# A minibinder against ribonuclease VapC, mutation by mutation

The target, ribonuclease VapC from Actinomycetota: MTVYYLDTSVALRALLGHSPSAADWIDGVSADPDHDLVTSRLLQTELTRVLRRERLPVALRNELLDVVDVLPVTDGVLAAAESIEPHVKTLDAVHLGSVIAAGLDATIVTHDAGMRAAAEHLGYPCHDPVSET

The starting binder, 71 residues in three helices: SREAKEEALKRGGLSGLLPILQQLHFKLAALERYKEEHGLDGDPVIDAMIEEAKAQIAEVERMREEMAAAQ

Co-folded model of the target and the binder:
Amino acid sequence: MTVYYLDTSVALRALLGHSPSAADWIDGVSADPDHDLVTSRLLQTELTRVLRRERLPVALRNELLDVVDVLPVTDGVLAAAESIEPHVKTLDAVHLGSVIAAGLDATIVTHDAGMRAAAEHLGYPCHDPVSET
Amino acid sequence: SREAKEEALKRGGLSGLLPILQQLHFKLAALERYKEEHGLDGDPVIDAMIEEAKAQIAEVERMREEMAAAQ
Repeated sequence: MTVYYLDTSVALRALLGHSPSAADWIDGVSADPDHDLVTSRLLQTELTRVLRRERLPVALRNELLDVVDVLPVTDGVLAAAESIEPHVKTLDAVHLGSVIAAGLDATIVTHDAGMRAAAEHLGYPCHDPVSET
Repeated sequence: SREAKEEALKRGGLSGLLPILQQLHFKLAALERYKEEHGLDGDPVIDAMIEEAKAQIAEVERMREEMAAAQ
């Protein structure tokens, strides 16, 4: 059983057609019953904000959200995000806080260098399907 | 849910026709923005382009539904 945590940098590129490799990777993991693909309720907000900015249908977010498991943003997640020592953007800290608070032994799936650096500092392995060929 | 995941994958998931659908949605958004910014309400050329983009979107959605039903 392998758990993957999906961040916005990969999710958005897959959803909007900007990374075929990330799209293929997500489809493959989602189809495999021995893998769990999880993310934060925050991702739904982030996808929605981008879709509105680009004047795209908000319902398009469901193409991604239907293939992942979504974790709630609780007070515990926010407290974990606040405890992260490495410098990282606030929303990225909330993503990592979701993994910490849930006690997940997860691989962080990201294309963002800042997220990768913070995750690795915290001892989480990382994977970038956008850069993968 | 598992059922929602299976249905999404039957439609080709994030691959297949979804990138084409996304390109058409970007085109429609650009046409609507152009119409708004230039005050082209009622302009028959821009309206025809918008309707064609909507028709293309509907066709791709129909193809995705047929793909899912064939599984």

The site on VapC is mostly helical. Its hydrophobic surface includes Leu15, Leu16, Ile26, Leu60, Leu64 and Val67, alongside the acidic Asp24, Asp27, Glu63 and Asp66. A target loop adds Arg55, Leu56 and Pro57.

All the structures and binding outcomes here are predictions, with no measured affinity behind them. Each step mutates the best design so far, and its changes are kept only if they improve on that design.

## Along the three helices

The first step changes Lys5 to Met and Ala29 to Thr. Lys5, in helix 1, rests against target Val67, while Ala29, in helix 2, just grazes target Glu54 and Arg55. The pair is predicted to bind worse. The model cannot place this variant reliably, so its contacts offer no explanation, and either mutation could be responsible.

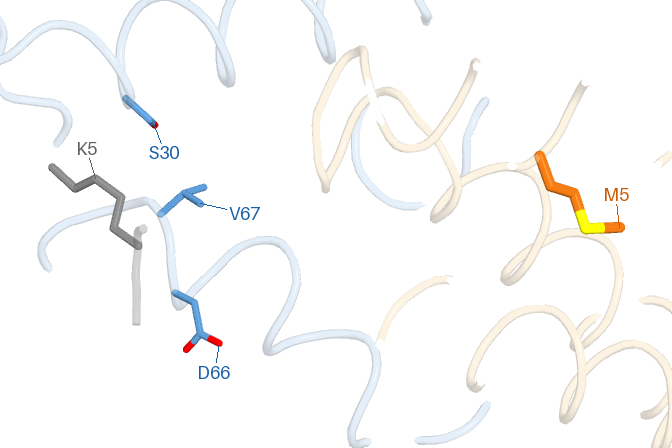
Lys5 to Met, overlaid on the earlier pose, with the old side chain gray, the new one orange and target Ser30, Asp66 and Val67 blue. These views use one predicted model apiece and draw its polar contacts as dashes; only those that persist from model to model count as bonds in the text.

Next come Glu7 to Gln in helix 1 and Ile20 to Glu in helix 2, at positions with no lasting contact with VapC. This design comes out ahead in the prediction, and both mutations are carried forward. Neither new residue engages the target, so contacts do not explain the gain. An effect on the binder's own surface or fold is possible.

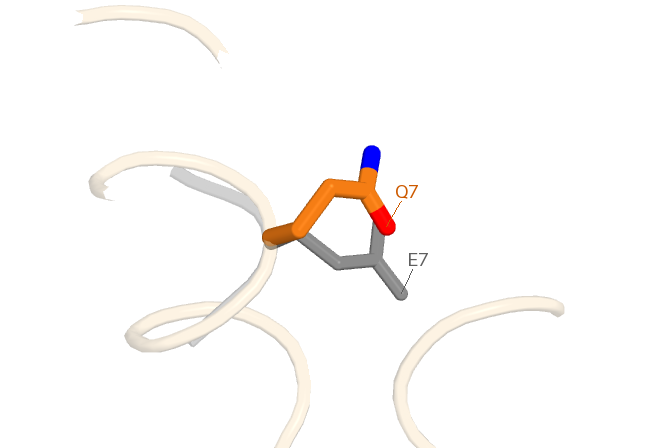
Glu7 to Gln, with no target residue near enough to draw.

## Around target Glu63 and Asp66

Arg64 to Tyr replaces a helix 3 residue that forms a salt bridge with target Glu63. The variant is far less likely to bind, by the model, and has no dependable pose. Tyrosine carries no positive charge, so loss of the ion pair is the likely cost.

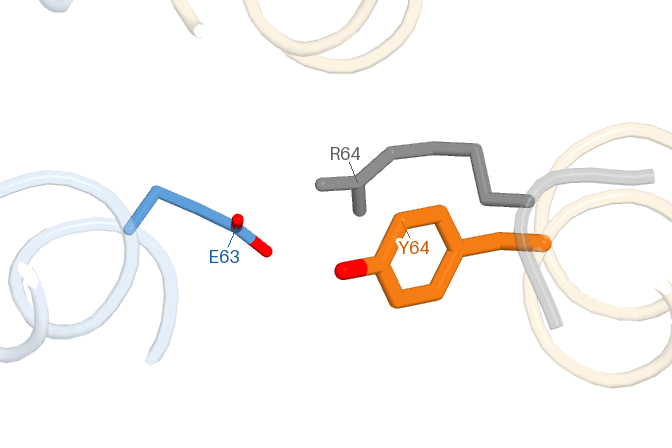
Arg64 to Tyr, overlaid on the earlier pose beside target Glu63.

Binder Leu18, early in helix 2, lies against the same glutamate. Changing Leu18 to Pro is expected to reduce affinity sharply, and the binder's position becomes uncertain. Proline has no amide hydrogen and restricts the backbone, so it may distort the helix as well as remove the leucine's packing.

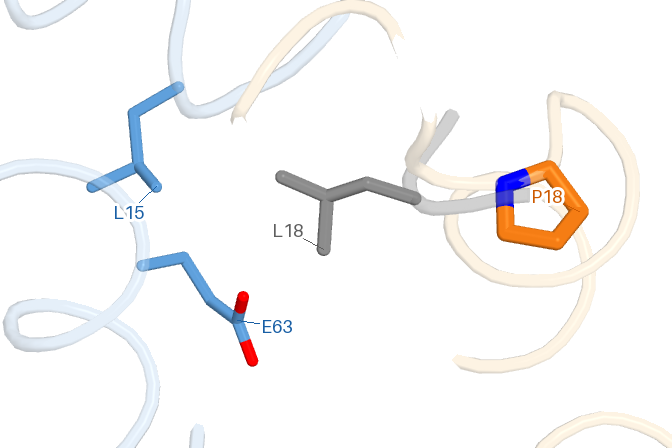
Leu18 to Pro, overlaid on the earlier pose near target Leu15 and Glu63.

The following step combines Ala4 to Lys with Gly13 to Asn. Ala4 sits against target Asp66, and Gly13, in the loop after helix 1, brushes target Asp27. Together they come out far behind in the prediction, with no trustworthy contacts to inspect. The loop may need glycine's flexibility, but the two effects cannot be separated.

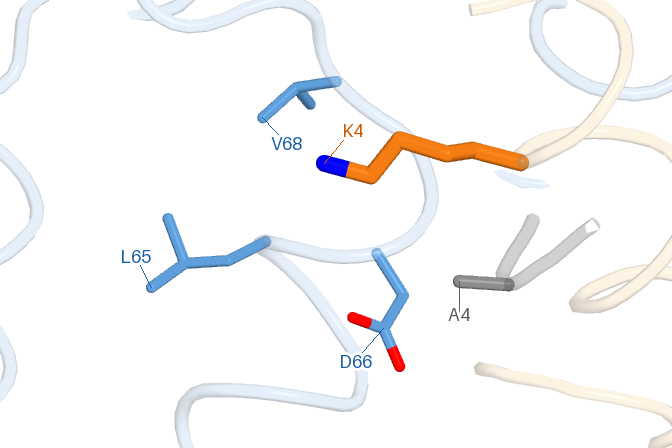
Ala4 to Lys, with target Leu65, Asp66 and Val68.

Glu51 to Ala removes a helix 3 charge that has no steady partner on VapC. Predicted binding is about the same, so the mutation is not kept. The alanine also stays clear of the target, as fits a position outside the interface.

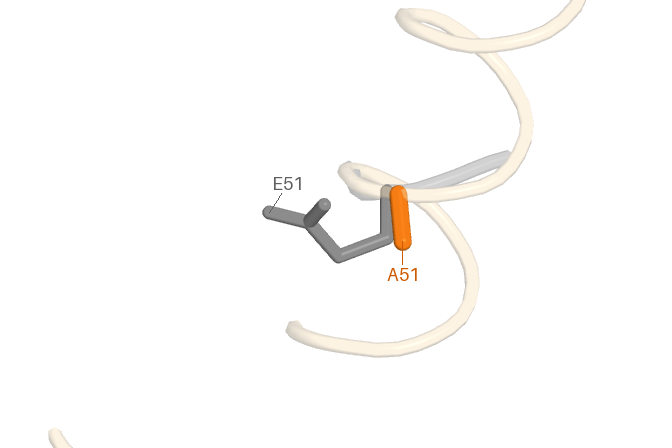
Glu51 to Ala, with no target residue within drawing range.

Arg11 to Asn alters the binder's other salt bridge to target Glu63, this one from helix 1. The mutation is expected to hurt badly, and the model finds no convincing placement. Asparagine is short and neutral, and probably cannot stand in for a long, charged arginine.

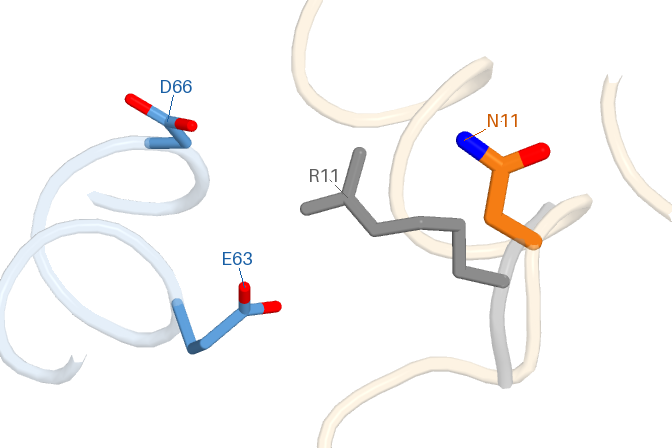
Arg11 to Asn, with target Glu63 and Asp66.

## Helix 2 at the target loop

His25 to Tyr changes a ring that lies on target Pro57 and Leu60. The variant is predicted to bind better and becomes the best design so far. Tyr25 keeps both partners, while binder Gln22 loses its contact with target Leu60. The larger aromatic ring plausibly covers this nonpolar patch more fully, and tyrosine often packs well against proline.

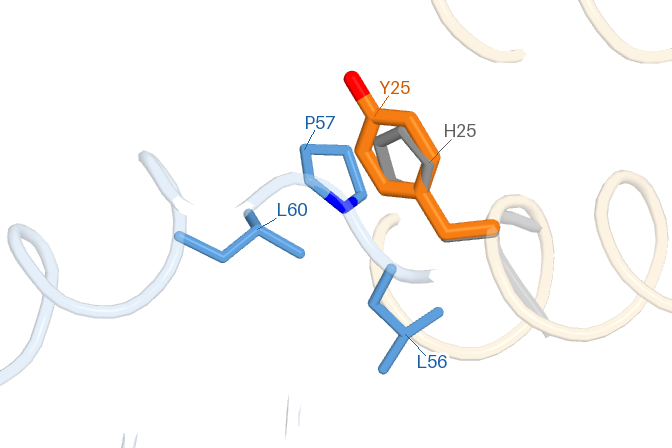
His25 to Tyr, with target Leu56, Pro57 and Leu60.

Next door, binder Phe26 leans on target Glu54 and Leu56. With Phe26 to Met, the design comes out behind in the prediction. Methionine holds on to target Leu56 but loses Glu54, and binder Gln22 gains a hydrogen bond to the backbone of target Gly17. A flexible chain seems to fit here less well than the flat phenyl ring.

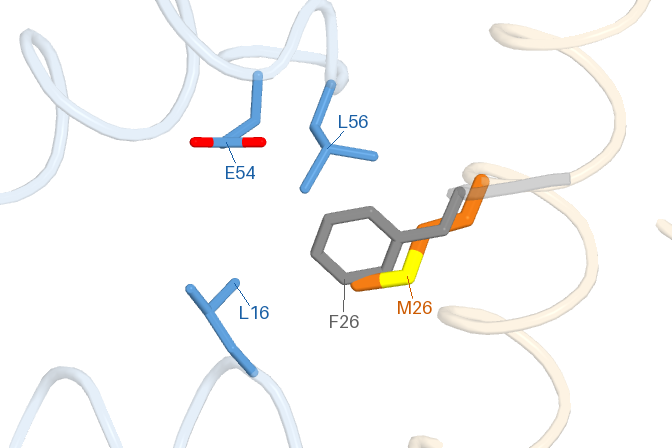
Phe26 to Met, with target Leu16, Glu54 and Leu56.

## Helix 1 and the binder loop

Lys5 to Leu arrives together with Glu36 to Gln. In the best design so far, Lys5 touches target Ser30 and Val67 and makes a backbone-to-backbone hydrogen bond with target Asp66. Glu36 forms a salt bridge with target Arg55. The double mutant is predicted to bind much worse, and its pose is unreliable. Neutralizing Glu36 would remove an ion pair, though the change at position 5 could matter as much.

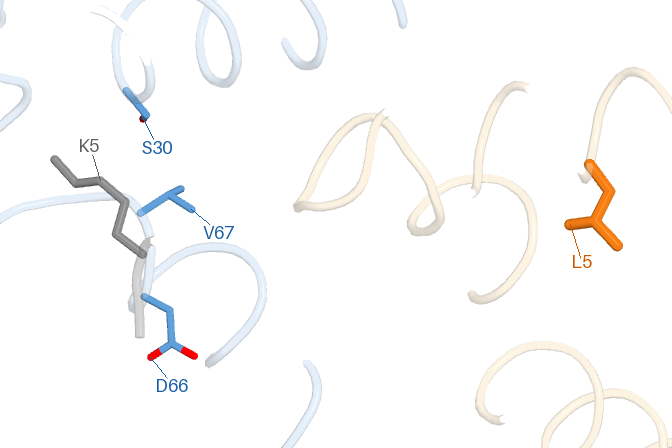
Lys5 to Leu, overlaid on the earlier pose near target Ser30, Asp66 and Val67.

Lys5 to Asn then changes that lysine alone, starting from the same contacts. A large loss of affinity is expected, and no clear binding arrangement emerges. Asparagine could still make a backbone hydrogen bond, so the side chain is the likelier issue. Lysine offers a long aliphatic stem, good helix propensity and a positive charge near an acidic surface.

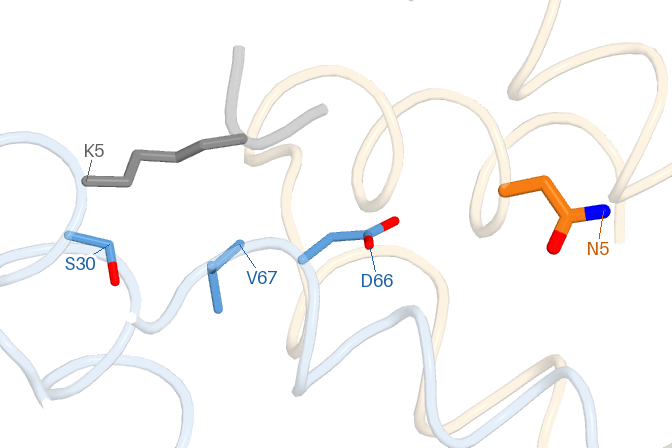
Lys5 to Asn, overlaid on the earlier pose near target Ser30, Asp66 and Val67.

Another step pairs Arg11 to Phe with Ser15 to Val. Arg11 bridges to target Glu63, while Ser15, in the loop, hydrogen bonds to target Asp24 and Asp27, reaching the latter through its backbone too. By the model, this variant is much less likely to bind, and it cannot be positioned with confidence. Both mutations offer hydrophobic groups to carboxylates, a probable mismatch, although the valine's share is unknown.

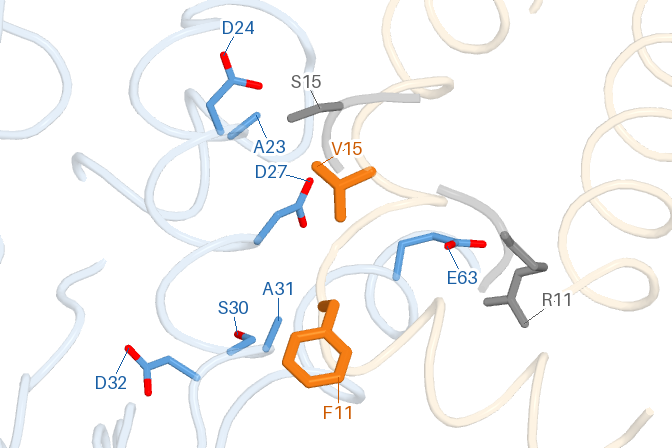
Ser15 to Val and Arg11 to Phe, overlaid on the earlier pose near target Asp24, Asp27 and Glu63.

Leu14 to Phe enlarges a loop residue that nestles among target Ala23, Ile26, Glu63 and Leu64, its backbone hydrogen bonded to target Asp27. The result falls far behind in the prediction, leaving the new contacts uncertain. The rigid ring may be too bulky for this pocket and push the loop away.

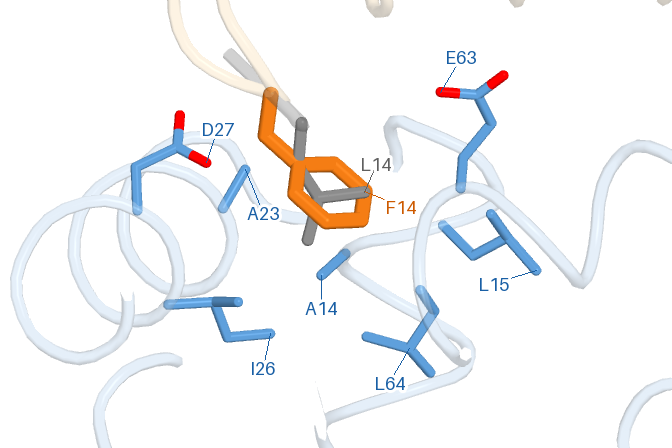
Leu14 to Phe, among target Ala23, Ile26, Asp27, Glu63 and Leu64.

## The middle of the interface and its edges

Gln22 to Ile changes a helix 2 residue that touches target Leu16 and hydrogen bonds to the backbone of target Leu15. The mutation is expected to enhance affinity greatly, and it is carried forward. Isoleucine gives up the hydrogen bond but sits against both Leu16 and Leu60 of the target. Burying a hydrophobic side chain between leucines is probably worth more than the polar contact.

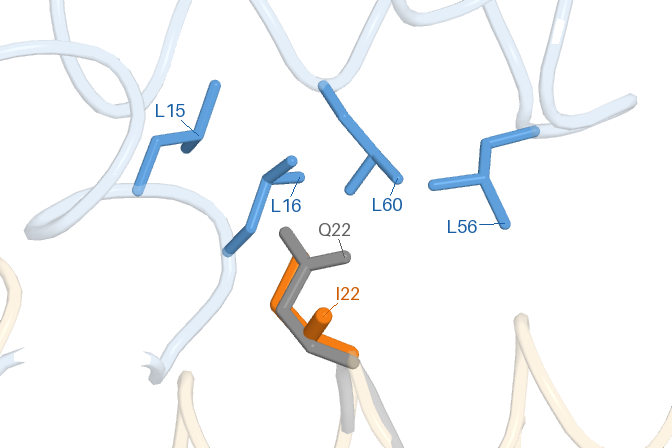
Gln22 to Ile, with target Leu15, Leu16, Leu56 and Leu60.

Glu36 to Asp and Arg64 to Glu together alter the salt bridges to target Arg55 and Glu63, respectively. This design is predicted to bind far worse. Asp36 hardly reaches its partner, and Glu64 makes no lasting target contact. Shortening one side chain and reversing the other's charge could both contribute.

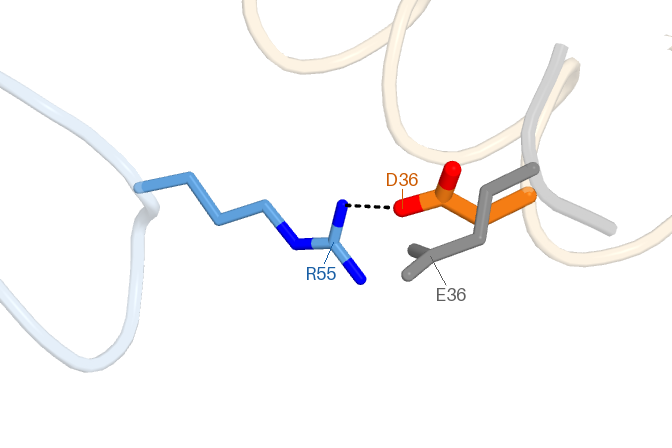
Glu36 to Asp, with target Arg55.

Leu18 to Pro now returns in a binder carrying Ile22 and Tyr25, where the leucine still rests on target Glu63. It comes out far behind in the prediction here as well. Pro18 has no steady target contact, and binder Ala4, Arg11 and Tyr25 lose their links to target Asp66, Glu63 and Leu60, respectively. Instead, binder Lys5 forms a salt bridge with target Asp69, and binder Leu14 and Leu17 pick up target Leu15 and Glu63. Such scattered changes suggest that proline shifts how the whole binder sits.

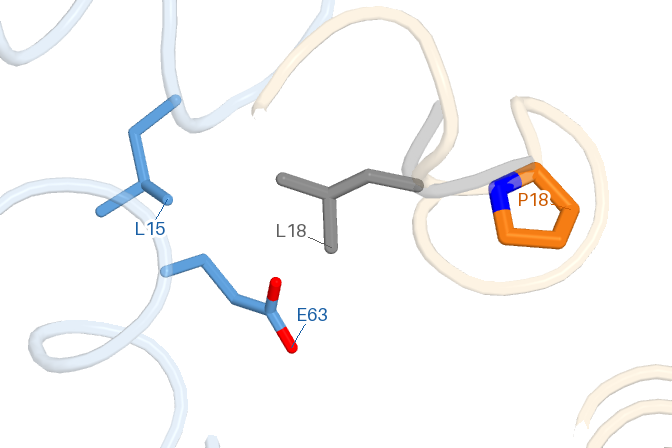
Leu18 to Pro, with target Leu15 and Glu63.

Ala4 to Arg puts a long, basic side chain where alanine touches target Asp66. Predicted binding hardly moves, and alanine stays. Arginine lies against the aspartate without forming a salt bridge. This tolerance hints that Gly13 to Asn was the costlier half of the earlier pair, though arginine is an imperfect stand-in for lysine.

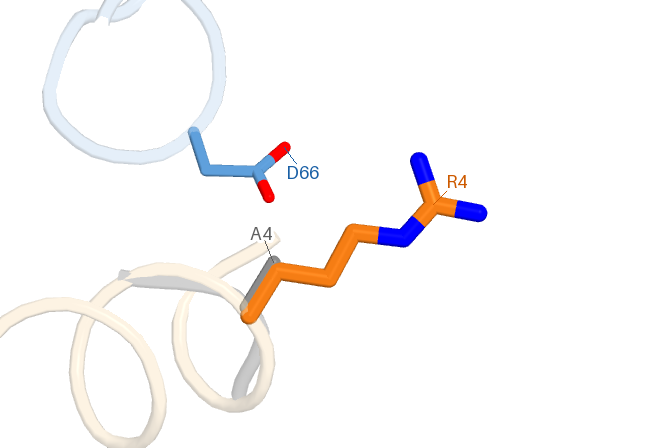
Ala4 to Arg, with target Asp66.

Phe26 to Trp enlarges the ring resting on target Glu54 and Leu56. The change is expected to hurt and is dropped. Tryptophan touches the same residues, so the contacts alone do not account for the loss. Taken with the methionine result, it suggests a preference for phenylalanine's size and shape.

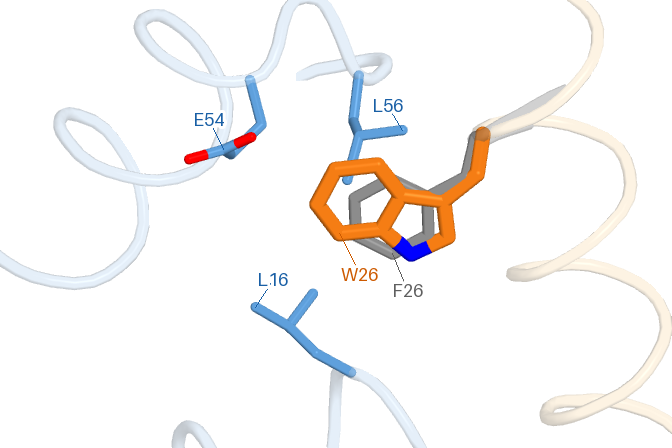
Phe26 to Trp, with target Leu16, Glu54 and Leu56.

## What VapC asks of a binder

The best design overall carries Glu7 to Gln, Ile20 to Glu, Gln22 to Ile and His25 to Tyr. It is predicted to bind far better than the start, with a confidently modelled interface.

Its sequence: SREAKEQALKRGGLSGLLPELIQLYFKLAALERYKEEHGLDGDPVIDAMIEEAKAQIAEVERMREEMAAAQ

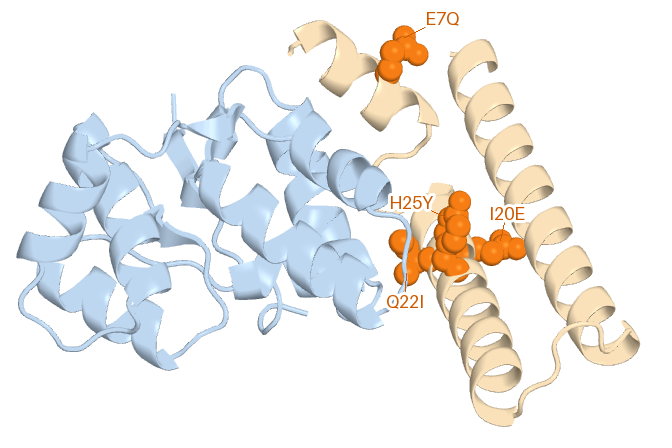
The whole final complex, with the target pale blue, the binder pale orange and side chains that differ from the start as orange spheres.

The predictions favor a hydrophobic face on binder helix 2: isoleucine at 22 against target Leu16 and Leu60, tyrosine at 25 over target Pro57 and Leu60, and phenylalanine at 26 on target Glu54 and Leu56. They also favor leucine at binder positions 14 and 18, and lysine at 5.

Around this packing, the model prefers arginines at binder positions 11 and 64, both paired with target Glu63. Binder Ser15, facing target Asp24 and Asp27, and binder Glu36, facing target Arg55, also look worth keeping, as does binder Gly13, although each was changed only alongside another mutation.

The changes to avoid, by these predictions, are proline at 18, phenylalanine in place of Leu14, methionine or tryptophan at 26, asparagine at 5, and loss of either arginine that meets target Glu63.